# Side-chain substitutions in a minibinder against a heme-degrading domain

An exposed β-strand edge beside a partly hydrophobic helix poses a double chemical problem: a partner must satisfy backbone hydrogen bonds while covering nonpolar surface bordered by charges. Such a site occurs on the target, a heme-degrading domain-containing protein from Micrococcaceae. All structures and binding outcomes here are computational predictions, not measurements.

Target sequence: MEGSLEASIARIEAEVRELQFPGFSLDDALNLGLLLVELGKERSLPIAIDITKGEQVLFHVALPGATPDNGHWIRAKQRTAARYEVPSLLVGLRGRLGGGRIEDNAWFDQSRYAAHGGAFPIYVTGVGAVATVTVSGLPQLQDHDLVVEALRDILGSSLRD

Starting 63-residue minibinder: MRLELPAGMSPDEVRRRTREALEADPDGPVFEVIIESREHLEIFLEVLNDDSFEAFIRRARRR

Structure prediction before any mutation:
């Protein structure tokens, strides 16, 4: 089994292709955010959850145990996902393909951007990325995977009957 | 809705503040909420318990 970098990139790219909304309303944002709250409650996760469209916060909840630093990391990861229009984890992983890190580039402003897992664009079929859902409070892979789990659940549920 | 639920707040106050925040901006999509205890999280979710939403997302339950 090959090393994790290329496999991880391929996995995230597949998640991007899979996780597409037919549209994204304010009710969709509320439902997605509250699903993440329920997962965090059920698993006692010390996370903060954010859904933002451009500069407009649509949903933000900090659960017990989350810290003010989680809010800062949310905005940094969110800016990365919005700028590159891919998950923040994917930005970081792709940056490693040349043997370096994206953070080593002079044009990557670490005071405003973070290429760590946890932010995922909300894609609408035929439109592209319209918003970003972000979780902060866990190790970066777990932040990313929790978001993916919630997106997959929401999108699977909308296909009933 | 902007809401802070510090750990020392009584259950009745948590319910009241949550309902007031929802009613103040019922059409607003924004939940900016800080919840400091698990008990308050449970009460917050009880107030938000629109049955369709609870049934939809509660712990792997379908419908």
């Amino acid at each position: 089994m090959e090393g994790s970098l290329e496999a991880s990139i391929a996995r995230i790219e597949a998640e991007v292709r899979e996780l597409q909304f037919p549209g994204f309303s304010l009710d969709d944002a509320l439902n997605l955010g509250l699903l993440l709250v329920e997962l965090g409650k059920e698993r006692s996760l010390p996370i903060a959850i954010d859904i933002t469209k451009g500069e407009q916060v649509l949903f933000h909840v900090a659960l017990p145990g989350a810290t003010p630093d989680n809010g800062h990391w949310i905005r940094a990861k969110q800016r990365t996902a919005a700028r590159y229009e891919v998950p923040s984890l994917l930005v970081g992983l792709r940056g490693r393909l040349g043997g370096g890190r994206i953070e080593d580039n002079a044009w990557f402003d670490q005071s405003r951007y973070a290429a760590h897992g946890g932010a995922f664009p909300i894609y609408v079929t035929g439109v592209g990325a319209v918003a970003t859902v972000t979780v902060s409070g866990l190790p970066q892979l777990q932040d990313h995977d929790l978001v993916v789990e919630a997106l997959r659940d929401i999108l699977g549920s909308s296909l009933r009957d | 809705m902007r809401l802070e639920l510090p750990a020392g707040m009584s259950p009745d106050e948590v319910r009241r503040r949550t309902r007031e925040a929802l009613e103040a901006d019922p059409d607003g999509p924004v939940f900016e909420v800080i919840i400091e205890s698990r008990e308050h999280l449970e009460i917050f979710l009880e107030v938000l318990n629109d049955d369709s939403f609870e049934a939809f997302i509660r712990r792997a339950r379908r419908r």

The binder's second strand pairs with the target's strand, while its second and third helices meet the target's helix. Each variant is compared with the parent sequence, the best design so far. Target residues are identified as such; all others belong to the binder.

## 1. Valine 33 to asparagine

Val33, in the pairing strand, forms backbone hydrogen bonds with target His60 and Ala62 and rests against target Val61. Asparagine produces looser predicted binding, with no reliable placement of the binder. Its weaker strand preference may undermine the pairing.

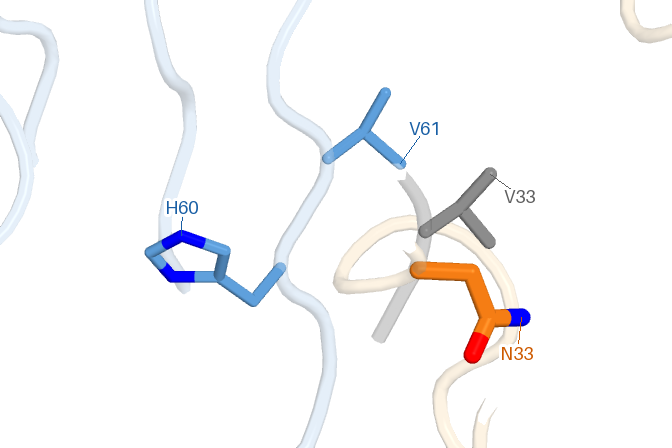
Valine 33 to asparagine, overlaid on the parent's pose near target His60 and Val61, with the old side chain gray, the new orange and target residues blue. The close-ups each come from a single predicted structure, whose polar contacts are dashed; only those that persist from model to model count as bonds in the text.

## 2. Phenylalanine 56 to tyrosine

Phe56, in the third helix, makes no consistent target contact. With tyrosine, predicted binding comes out much stronger, and this variant becomes the parent. Tyr56 also lacks steady contact, and Val33 leaves target Val61, so the contacts do not explain the gain.

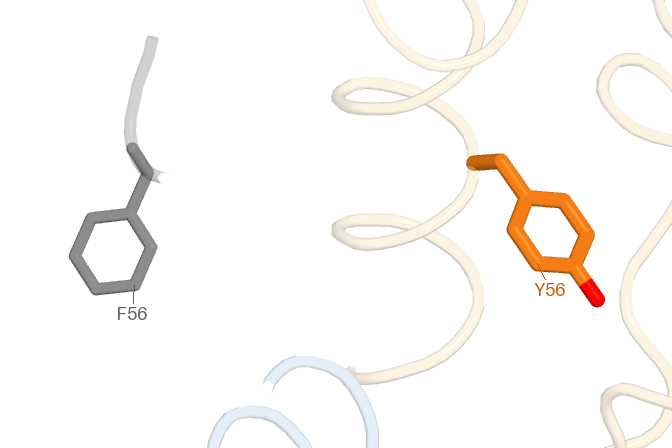
Phenylalanine 56 to tyrosine, with the old binder overlaid on the new pose.

## 3. Glutamate 36 to aspartate, leucine 41 to histidine

Loop residue Glu36 grazes target Pro64; Leu41, in the second helix, lies against target Lys41 and Leu63. The variant's predicted grip is far looser, and no dependable pose emerges. Polar histidine may suit this hydrocarbon contact poorly, although neither substitution is isolated.

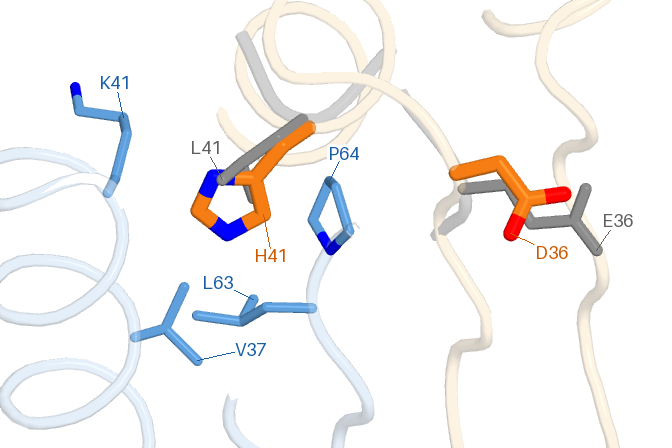
Glutamate 36 to aspartate and leucine 41 to histidine, overlaid on the parent's pose near target Val37, Lys41, Leu63 and Pro64.

## 4. Glutamate 36 to aspartate, leucine 45 to valine

Glu36 skims target Pro64, and second-helix Leu45 covers target Val37 and Lys41. The modelled complex suggests that these substitutions greatly loosen binding. Asp36 still skims the proline, but Val45 reaches only the lysine. Despite contacts gained elsewhere, the shorter, less helix-friendly valine may be costly.

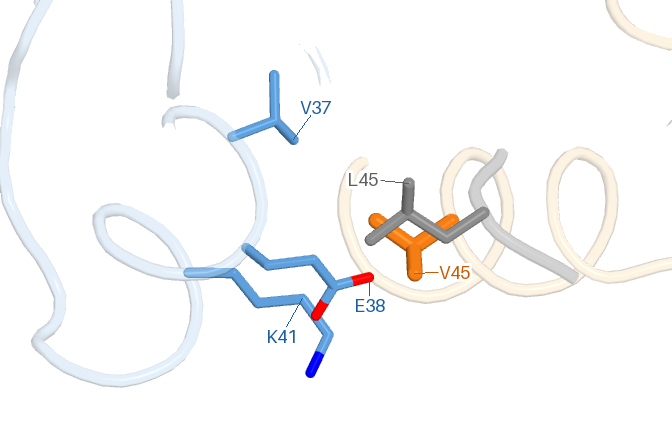
Leucine 45 to valine beside target Val37, Glu38 and Lys41.

## 5. Proline 29 to threonine

Pro29, just before the pairing strand, lightly touches target Leu26 and residues 56–58. Modelled with the target, the threonine variant is seemingly a weaker binder. Thr29 brushes only target Leu26. The strand gains packing, but Ile57 leaves target Leu30 and Arg61 loses its salt bridge to target Asp27, which may outweigh that gain.

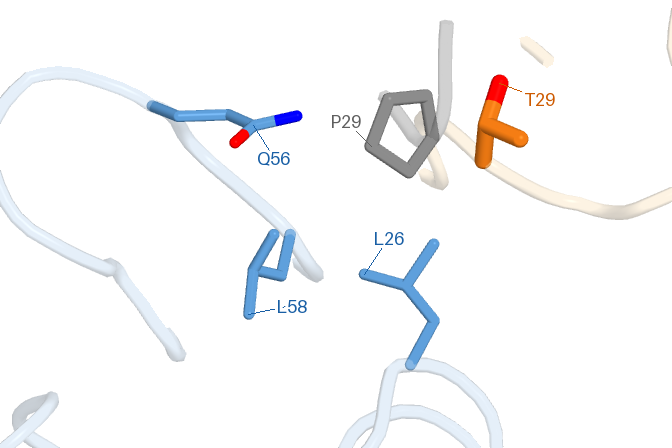
Proline 29 to threonine near target Leu26, Gln56 and Leu58.

## 6. Valine 30 to serine

Val30, in the pairing strand, makes glancing contact with target Val57. Serine produces roughly equivalent predicted binding and is not retained. It grazes target Val57 and Leu58, suggesting a peripheral position with little need for hydrophobic bulk.

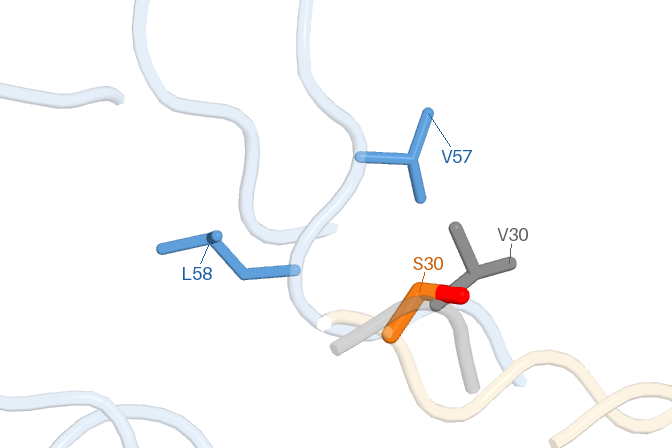
Valine 30 to serine near target Val57 and Leu58.

## 7. Phenylalanine 31 to leucine, glutamate 36 to isoleucine

Strand residue Phe31 lies against target Phe59 and Val61, its backbone bonded to target His60; Glu36 just reaches target Pro64. With both substitutions, predicted binding comes out far weaker, and the pose is uncertain. Leucine may underfill the ring's space, though isoleucine could also contribute.

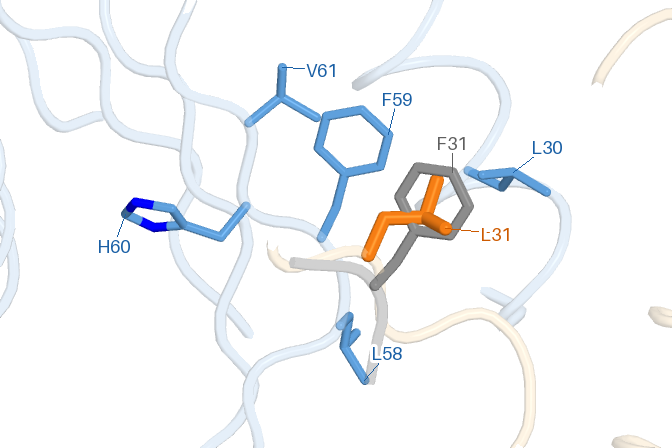
Phenylalanine 31 to leucine near target Leu30, Phe59, His60 and Val61.

## 8. Isoleucine 57 to arginine

Ile57, in the third helix, rests on target Leu30. The arginine variant's predicted grip is tighter, making it the new parent. Arg57 forms a salt bridge with target Asp27 and a hydrogen bond with target Asn31, while Tyr56 now covers target Leu30. Arginine apparently reaches the polar rim without leaving the leucine bare.

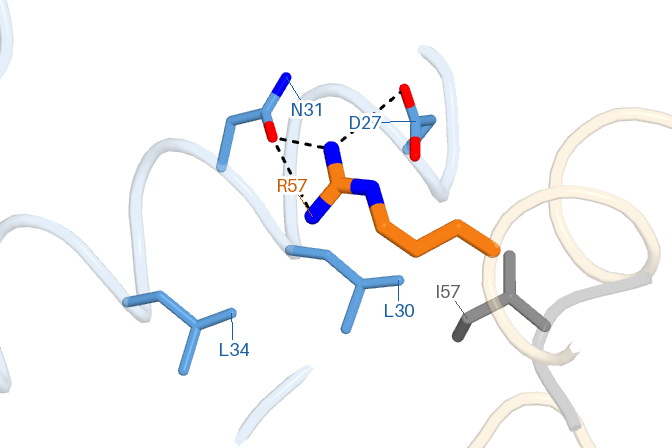
Isoleucine 57 to arginine beside target Asp27, Leu30, Asn31 and Leu34.

## 9. Leucine 41 to phenylalanine

Leu41 sits against target Lys41 and Leu63. Modelling suggests that phenylalanine sharply loosens binding, leaving no credible pose. Hydrophobicity alone seems insufficient: a rigid ring, whether phenylalanine's or histidine's, may not fit where leucine does.

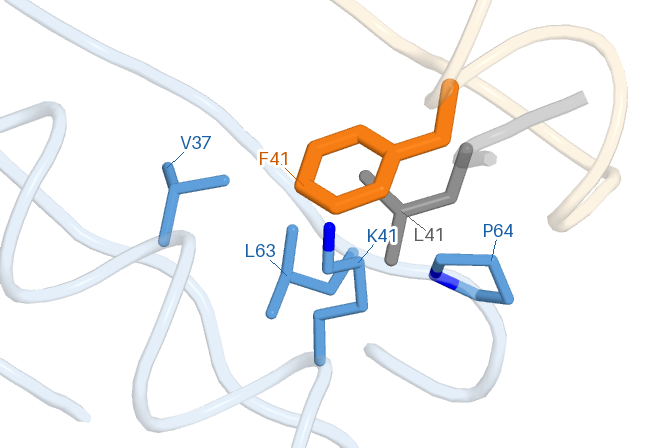
Leucine 41 to phenylalanine near target Val37, Lys41, Leu63 and Pro64.

## 10. Leucine 41 to asparagine, leucine 45 to glutamine

These leucines, a helical turn apart, together cover target Val37, Lys41 and Leu63. The doubly substituted variant is seemingly a much weaker binder in the model, which cannot place it reliably. Burying two amides against hydrocarbon is probably costly, though their shares cannot be separated.

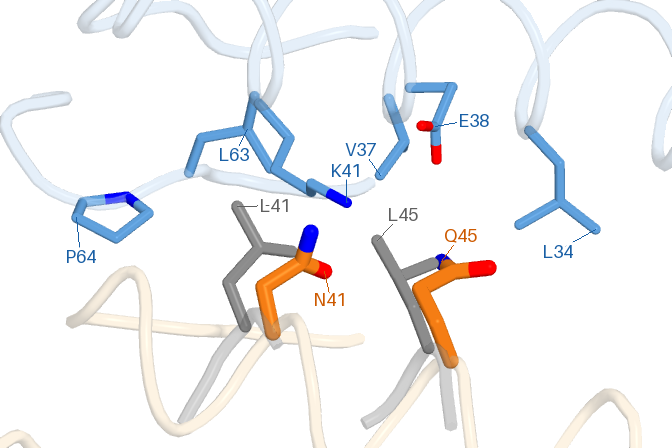
Leucine 41 to asparagine and leucine 45 to glutamine, overlaid on the parent's pose near target Val37, Lys41 and Leu63.

## 11. Phenylalanine 31 to histidine, arginine 57 to leucine

Phe31 contacts target Leu30, Phe59 and Val61, while Arg57 engages target Asp27 and Asn31. The substitutions produce far looser predicted binding. His31 only brushes target Val57 and His60, and Leu57 trades the polar bonds for contact with target Leu30. Both losses plausibly matter.

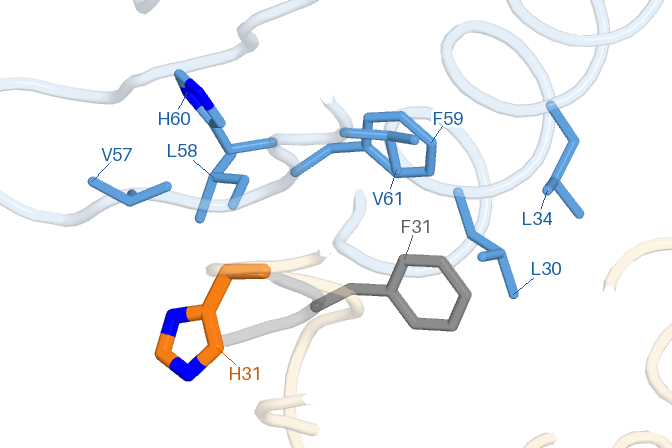
Phenylalanine 31 to histidine near target Leu30, Val57, Phe59 and His60.

## 12. Proline 29 to threonine, valine 30 to serine

Pro29 now rests on target Leu26, and Val30 grazes target Val57 and Leu58. With both substitutions, predicted binding comes out much stronger, and the pair enters the parent sequence. Their own contacts persist, while Phe31 adds packing against target Leu34 and a backbone hydrogen bond with target Leu58. A more flexible approach to the strand may extend the pairing. Neither substitution helps alone in the earlier parent, so the gain may require their combination, Arg57, or both.

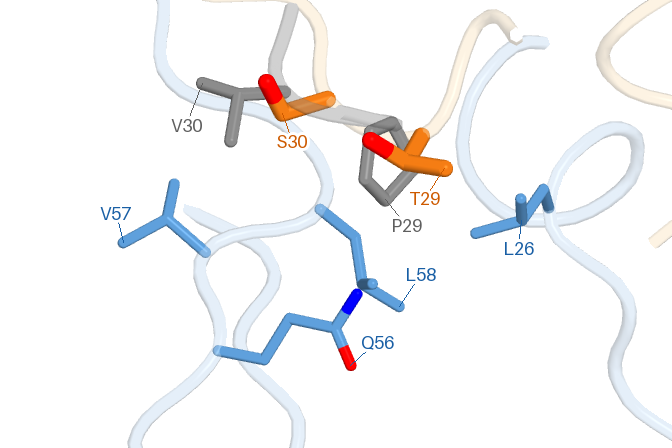
Proline 29 to threonine and valine 30 to serine near target Leu26, Val57 and Leu58.

## 13. Isoleucine 34 to threonine

Ile34, in the pairing strand, contacts target Ala62. The threonine variant's predicted grip is about the same, so the parent stands. Thr34 keeps that contact, suggesting that a smaller β-branched side chain suffices.

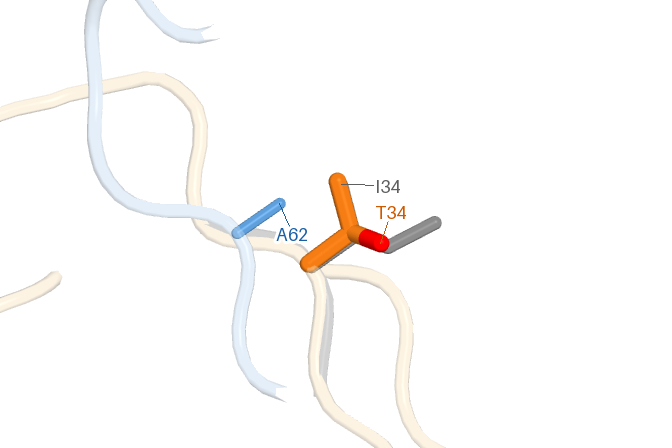
Isoleucine 34 to threonine beside target Ala62.

## 14. Arginine 38 to asparagine

Arg38, in the second helix, hydrogen-bonds to the backbone of target Lys41 and lies against target Pro64. The modelled complex suggests that asparagine loosens binding. Asn38 keeps the proline contact but is probably too short for the hydrogen bond; Thr29 also leaves target Leu26.

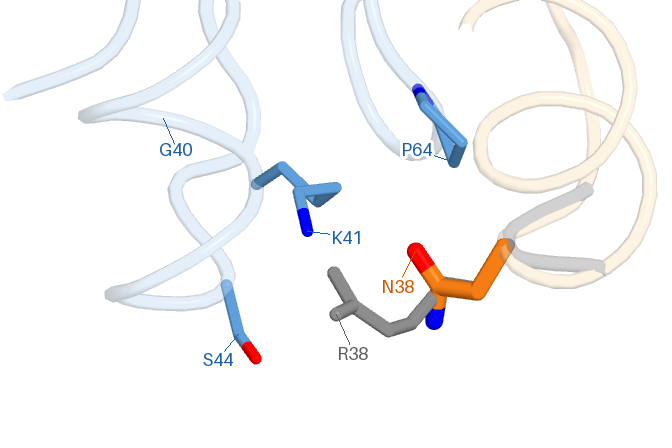
Arginine 38 to asparagine near target Gly40, Lys41, Ser44 and Pro64.

## 15. Isoleucine 34 to alanine, leucine 45 to tyrosine

Ile34 meets target Ala62, and Leu45 covers target Val37 and Lys41. As modelled, this variant is seemingly a far weaker binder. Ala34 scarcely reaches its partner, whereas Tyr45 keeps both contacts. Lost strand packing or an awkwardly seated ring could be responsible.

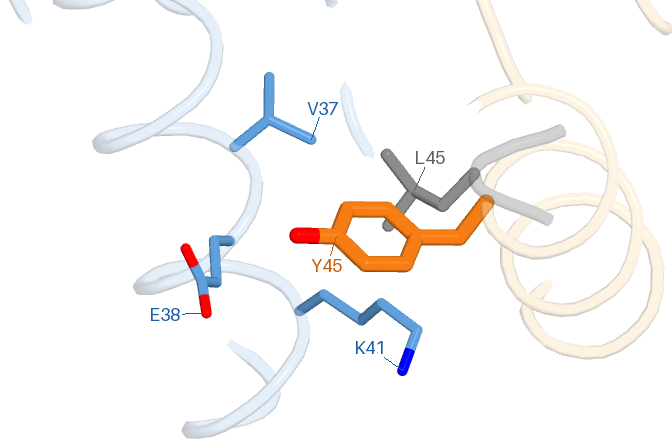
Leucine 45 to tyrosine beside target Val37, Glu38 and Lys41.

## 16. Leucine 48 to valine, arginine 61 to leucine

Second-helix Leu48 touches target Leu34, and third-helix Arg61 forms a salt bridge with target Asp27. The substitutions produce much looser predicted binding. Val48 keeps its contact, but Leu61 merely grazes target Asn31 and Ser158. Phe53 also leaves target Leu34, and Arg57 loses its bond to target Asn31. Disruption of the polar rim is a likely cause, although valine may contribute.

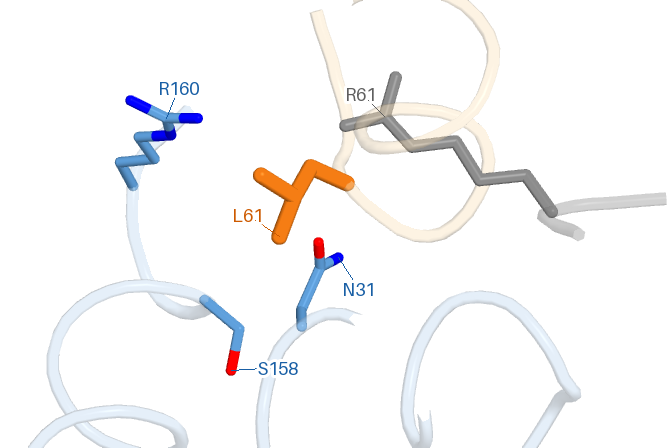
Arginine 61 to leucine near target Asn31, Ser158 and Arg160, with the old binder overlaid on the new pose.

## What the predictions favor

The best design is variant 12, carrying Thr29, Ser30, Tyr56 and Arg57. It is predicted to bind far more strongly than the starting design, with a confidently modelled interface.

Final sequence: MRLELPAGMSPDEVRRRTREALEADPDGTSFEVIIESREHLEIFLEVLNDDSFEAYRRRARRR

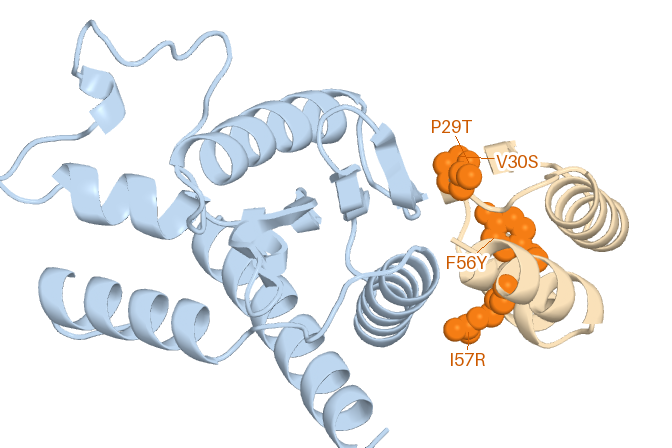
The final complex, with the target pale blue, the binder pale orange and side chains differing from the start as orange spheres.

The predictions favor backbone pairing of Phe31, Val33 and Ile35 with target Leu58, His60 and Ala62, supported by β-branched residues at 33 and 34. Phe31 supplies a large nonpolar ring against target Leu30, Leu34, Phe59 and Val61, with Tyr56 also covering target Leu30. Leucines at 41 and 45 suit the hydrocarbon of target Val37, Lys41 and Leu63. Around this core, long arginines suit positions 57 and 61, facing target Asp27, and position 38, reaching the target's backbone. Thr29 and Ser30 are favored as a pair.

The predictions argue against asparagine at 33 or 38 and an aromatic ring at 41. Less directly, because those substitutions come in pairs, they discourage shrinking Phe31, replacing Leu45, placing polar groups in the hydrophobic core, or removing the positive charges beside target Asp27.